User: The target is bacterial small ribosomal subunit protein bS20: MPNLRSAKKRVKTNEIKRLANNIVKSKMKTFVKKTYESISSGNKSEADLLIRDAFSSIDRAAKKNLIHKNYASRHKARLSKALATIQG

The starting minibinder is: PEKELEELKEMAELEGKKLGKKVAKEVKTILDIAEKVLKRKGKKDAIELAEIMMEDLIDDVEDDEDGEFKKSRIREFYEEFVKIQ

Where do they meet?

Model: On a helical face of the target, where Tyr36, Ile39, Ser40, Ala82, Thr85 and Ile86 offer packing surface beside a basic patch of Arg74, His75 and Arg78. The binder presents its second and third helices. All structures and effects here are computed, with nothing measured in a lab.

User: Round one combines p.Glu26Met, p.Leu49His and p.Asp60Ser. What happens?

Model: The set is strongly disfavored by the calculation, and no reliable pose emerges. In the starting binder, Glu26 on helix 2 grazes target Lys33, while on helix 3 Leu49 packs against target Tyr36 and Asp60 hydrogen-bonds to target Tyr71. Losing either helix 3 contact could matter, but the mutations cannot be judged separately. The starting design remains the incumbent, the best so far.

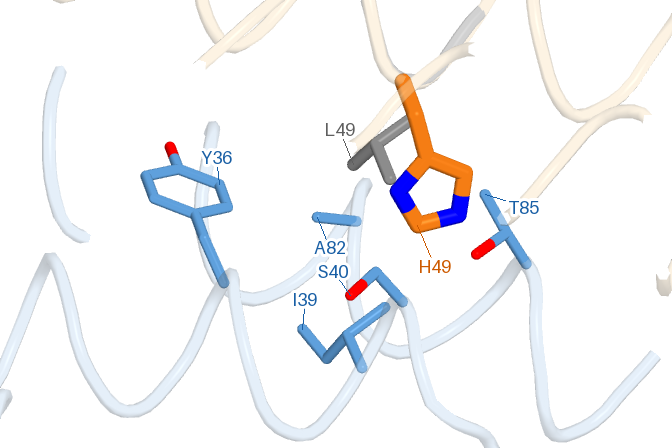
Binder p.Leu49His, laid onto the earlier pose near target Tyr36, Ile39 and Ala82, with the old side chain gray, the new one orange and target residues blue. Here and below, any dashes link polar atoms that lie close in one sampled model; the text follows the consensus of the predictions, so the two can differ.

User: What about p.Phe77Tyr?

Model: The prediction is essentially unchanged, so Phe77 stays. Neither ring at this helix 4 position makes steady contact with the target, so the added hydroxyl has no evident partner there.

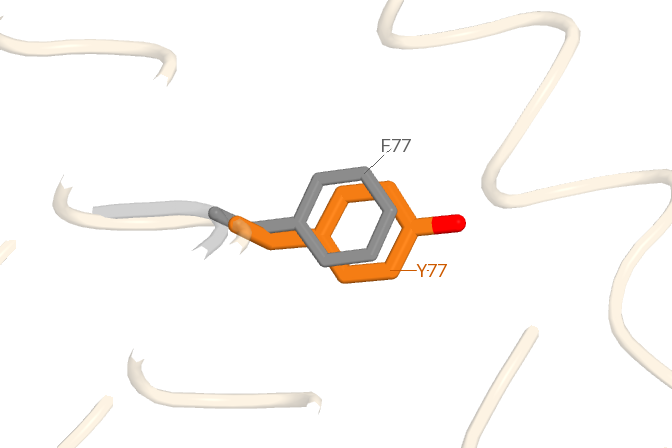
Binder p.Phe77Tyr, with no target residue close enough to draw.

User: And p.Val37Ala?

Model: It is a predicted gain and becomes the incumbent. Both side chains on helix 2 pack against target Ser40. With alanine, binder Leu49 also reaches target Ile39, and binder Arg40 trades hydrogen bonds to the backbone of target Ile39 and Ser40 for one to that of Ser41. The smaller residue may let the helices settle more snugly.

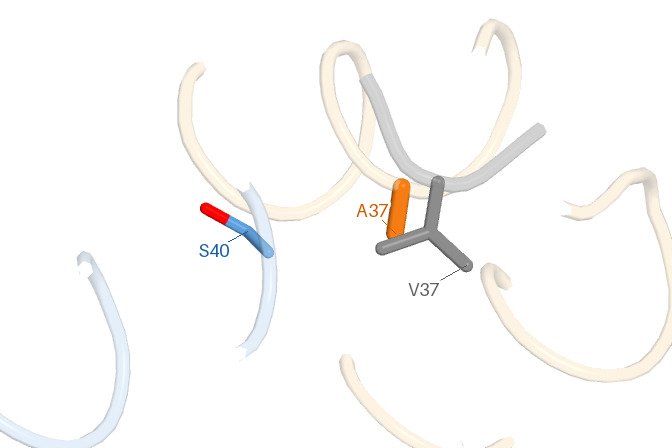
Binder p.Val37Ala beside target Ser40.

User: How does p.Arg40Ile fare?

Model: It comes out about level and is not kept. Isoleucine at this helix 2 position still packs on target Ser41 but cannot make arginine's hydrogen bond to its backbone. Binder Lys41 gains packing on target Ser40, and binder Asp60 on target Tyr71. The bond seems dispensable, or those contacts compensate.

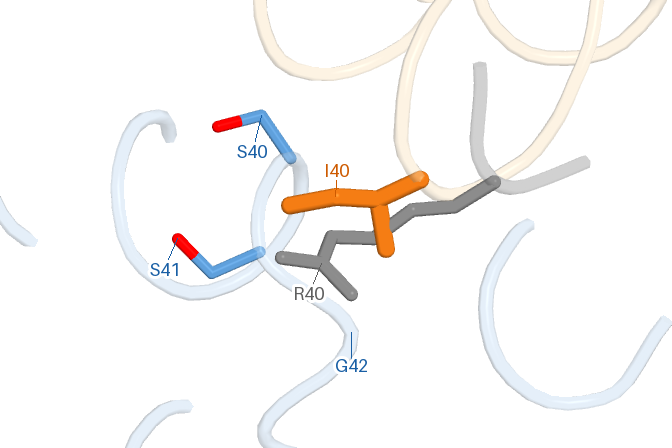
Binder p.Arg40Ile near target Ser40, Ser41 and Gly42.

User: What does p.Leu49Val do?

Model: It brings a large predicted loss, with no dependable pose, so Leu49 stays. From helix 3, that leucine touches target Tyr36, Ile39, Ser40 and Ala82. Valine is also hydrophobic, but it is shorter and less suited to a helix, and probably cannot fill the space. Round one's histidine fits this need for leucine's shape, though it came with other mutations.

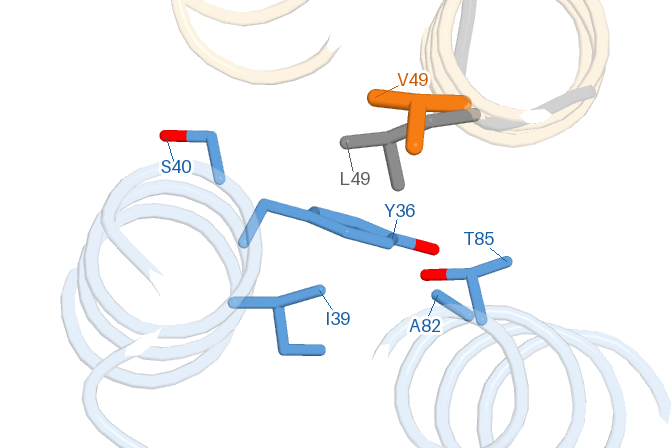
Binder p.Leu49Val, laid onto the earlier pose near target Tyr36, Ile39, Ser40 and Ala82.

User: Next is p.Lys36Ile.

Model: This is computed to be unfavorable and is dropped. Both residues pack on target Ser40 from helix 2, so the contacts do not explain the difference. A flexible, charged side chain may simply suit this polar edge better.

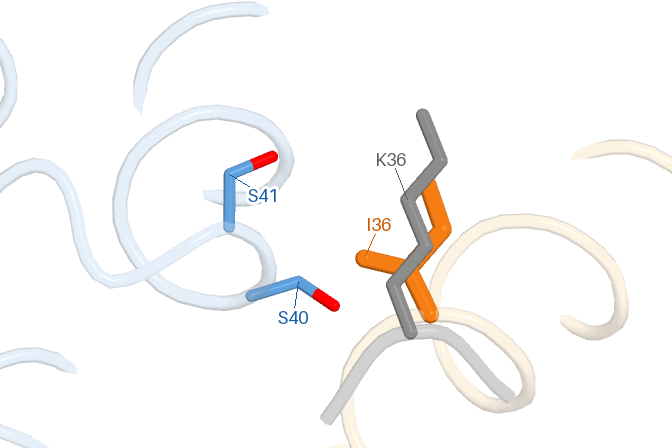
Binder p.Lys36Ile beside target Ser40 and Ser41.

User: And p.Ile52Leu?

Model: The variant is expected to be a much stronger binder and takes over as incumbent. Leucine on helix 3 touches the same target residues as isoleucine: Tyr36, Arg78, Lys81 and Ala82. Elsewhere, binder Asp60 gains a salt bridge to target Lys29 and packing on Tyr71, and binder Lys41 packs on target Thr85. Binder Glu48 loses its packing on target Thr85, as does binder Asp56 on target Tyr36. Leucine branches farther from the backbone, which plausibly fits this hollow better and reseats the helix.

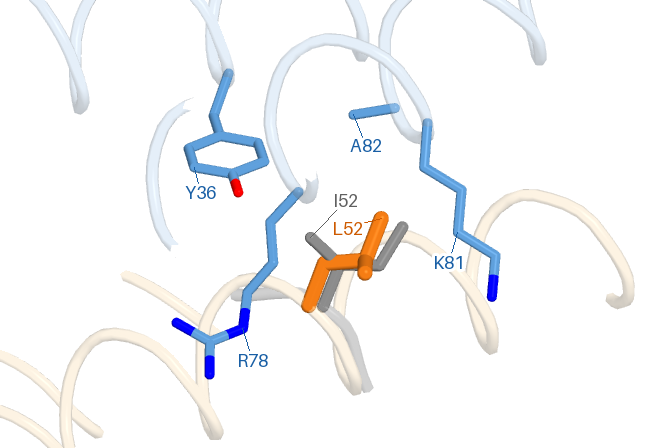
Binder p.Ile52Leu among target Tyr36, Arg78, Lys81 and Ala82.

User: What comes of p.Asp59Glu?

Model: The calculation disfavors it, and Asp59 is retained. Glutamate keeps this helix 3 position's salt bridges to target Arg74 and Arg78, its hydrogen bond to His75 and its packing on Tyr71, and adds packing on Arg74 and His75. However, neighboring binder Asp56 loses its hydrogen bond to target His75, while gaining packing on Arg78. The extra methylene may disturb a closely spaced polar network.

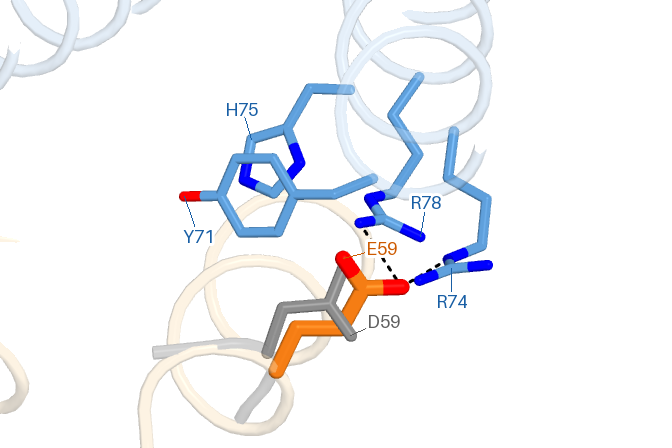
Binder p.Asp59Glu among target Tyr71, Arg74, His75 and Arg78.

User: What about p.Pro1Ser, p.Lys41Leu and p.Glu48Ile together?

Model: The trio is favored by the calculation, and all three enter the incumbent. Binder position 1, in a loop, has no steady target contact either way. On helix 2, Lys41 packs on target Thr85 and hydrogen-bonds to its backbone, whereas leucine packs on target Ser40 and Ile86. On helix 3, Glu48 packs on target Lys81, whereas isoleucine lies against Thr85. Binder Asp45 also reaches target Thr85, and the backbone of binder Ile33 gains a hydrogen bond to target Ser40. Better hydrophobic coverage is a reasonable inference, but no single mutation can take the credit.

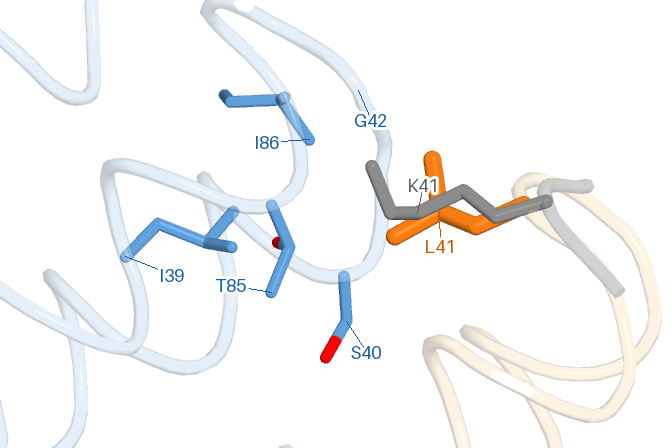
Binder p.Lys41Leu near target Ser40, Thr85 and Ile86.

User: How does p.Asp59Asn turn out?

Model: It is computed to be highly unfavorable, leaving no trustworthy pose, and is discarded. Asparagine has aspartate's size but lacks the charge for salt bridges to target Arg74 and Arg78. Taken with the glutamate result, this suggests that charge matters most here, and length matters too.

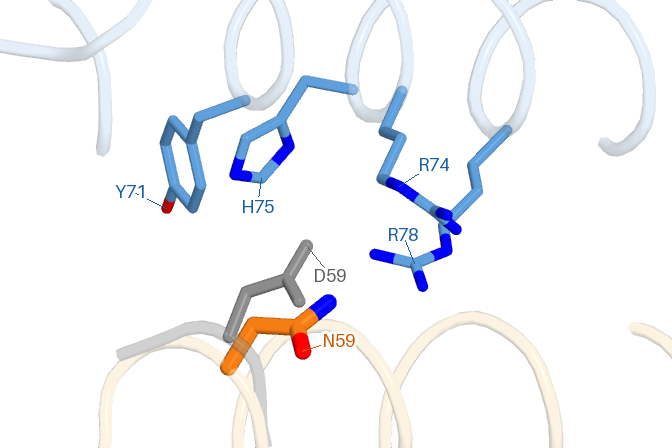
Binder p.Asp59Asn near target Tyr71, Arg74, His75 and Arg78.

User: And p.Ile33Val?

Model: The calculation is indifferent, so Ile33 stays. Valine on helix 2 still packs on target Glu37, although the backbone hydrogen bond to target Ser40 disappears. Neither that bond nor the extra carbon appears to count for much.

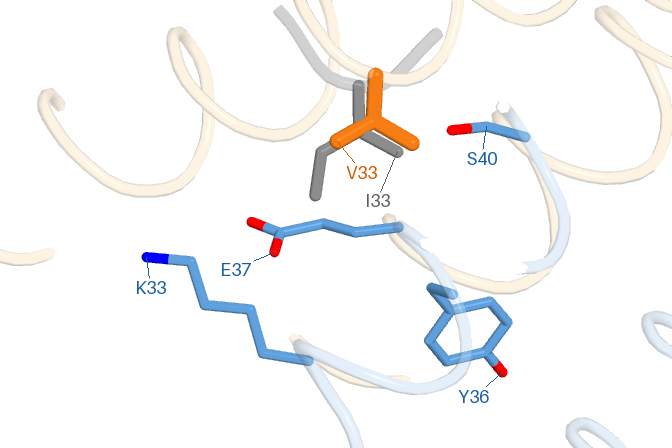
Binder p.Ile33Val near target Tyr36, Glu37 and Ser40.

User: What does p.Ile48Phe change?

Model: Its predicted effect is negligible, and the incumbent stands. The ring on helix 3 keeps contact with target Thr85 and adds Lys81, but binder Asp45 loses its packing on target Thr85 and binder Leu49 its packing on target Ser40. These shifts may cancel out.

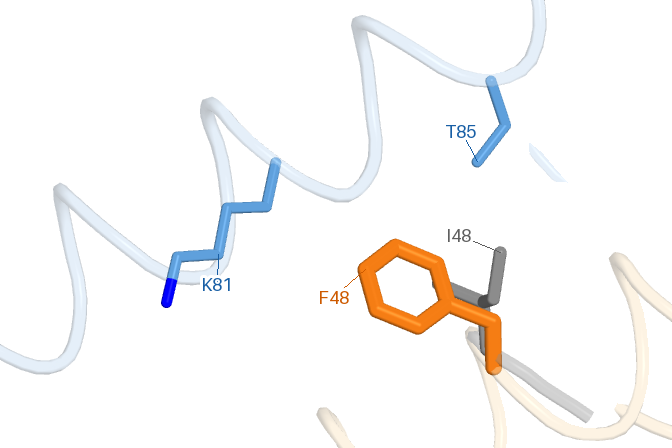
Binder p.Ile48Phe beside target Lys81 and Thr85.

User: What about p.Leu41Glu?

Model: A weaker binder is expected, so Leu41 remains. Leucine packs on target Ser40 and Ile86, while glutamate only brushes Ile86. Binder Arg40 gains a hydrogen bond to the backbone of target Ser40 and packing on Gly42, apparently too little to compensate. A carboxylate is probably a poor match for the nonpolar Ile86.

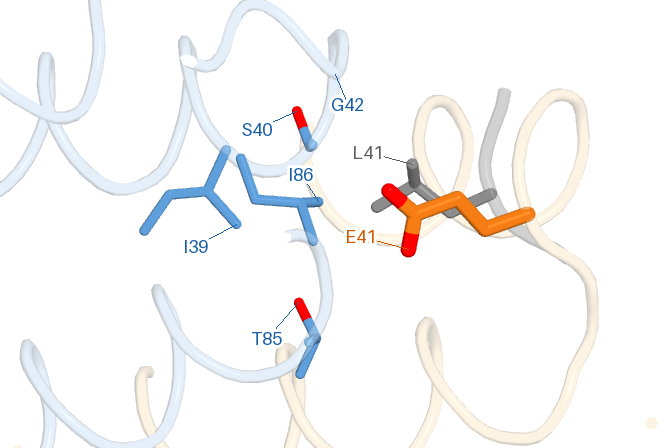
Binder p.Leu41Glu near target Ser40, Thr85 and Ile86.

User: And p.Glu55Trp?

Model: The result is a computed tie, and Glu55 is kept. Tryptophan on helix 3 still packs on target Arg78 but gives up the salt bridge, and the backbone bond from binder Ile33 to target Ser40 also goes. With binder Asp56 and Asp59 already pairing with that arginine, this acid may be redundant.

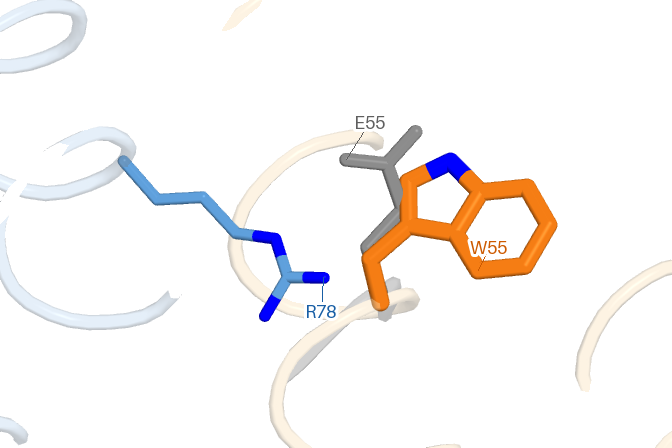
Binder p.Glu55Trp beside target Arg78.

User: How does p.Leu41Ile compare?

Model: It is predicted to do about as well, leaving the incumbent in place. Isoleucine preserves the packing on target Ser40 and Ile86. Binder Lys36 gains a hydrogen bond to target Ser41, while binder Ile33 loses its backbone bond to target Ser40. Given the glutamate result, this position seems to value hydrophobicity over exact shape.

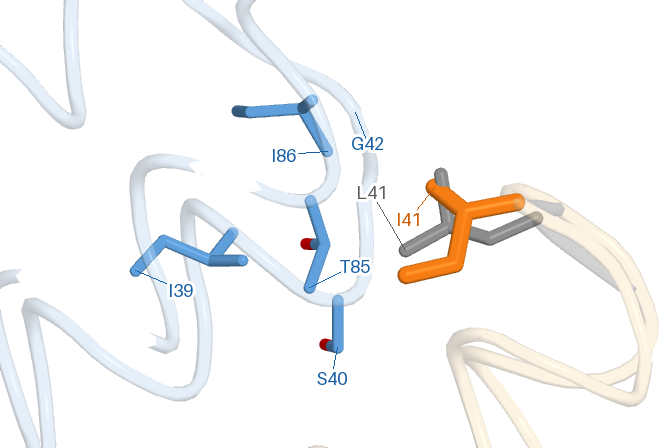
Binder p.Leu41Ile near target Ser40, Thr85 and Ile86.

User: And p.Arg40Asn?

Model: No appreciable change is computed, so Arg40 stays. Asparagine packs on target Ser41 and hydrogen-bonds to the backbone of Ser40 instead of Ser41. Since isoleucine is also tolerated, this rim position seems to need neither charge nor a particular bond.

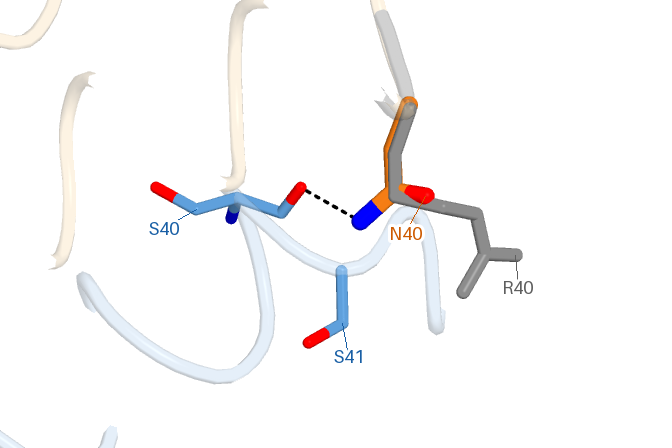
Binder p.Arg40Asn beside target Ser40 and Ser41.

User: Which design is best overall?

Model: The one carrying p.Pro1Ser, p.Val37Ala, p.Lys41Leu, p.Glu48Ile and p.Ile52Leu. It has a confidently modelled interface and is expected to be a far stronger binder than the start.

Its sequence is: SEKELEELKEMAELEGKKLGKKVAKEVKTILDIAEKALKRLGKKDAIILAELMMEDLIDDVEDDEDGEFKKSRIREFYEEFVKIQ

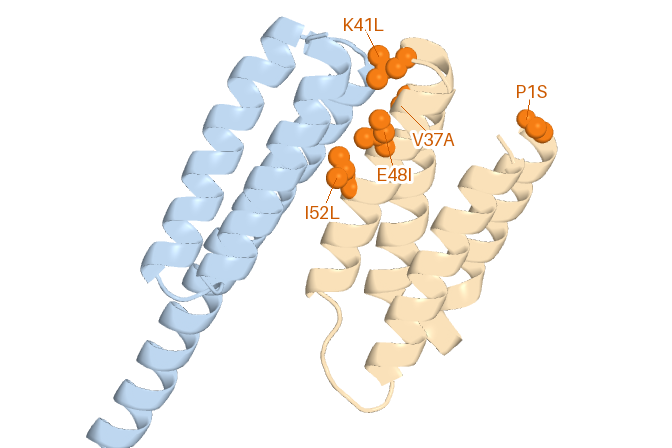
The final complex, with the target pale blue, the binder pale orange and the side chains that differ from the start as orange spheres.

User: What does this target want from a binder?

Model: The predictions favor a closely fitted hydrophobic patch beside an acidic one. Binder positions 49 and 52 do best as leucines, together covering target Tyr36, Ile39 and Ala82. Binder position 37 prefers a small alanine against target Ser40, and 41 suits leucine or isoleucine against target Ile86. Binder position 59 calls for aspartate facing target Arg74 and Arg78. Binder Asp56 and Asp60 extend that polar network in the model, though neither is tested alone.

Binder positions 33, 40, 48, 55 and 77 tolerate the substitutions tried. The calculations argue against beta-branched residues at binder positions 36, 37, 49 and 52, glutamate at 41, and lengthening or neutralizing Asp59.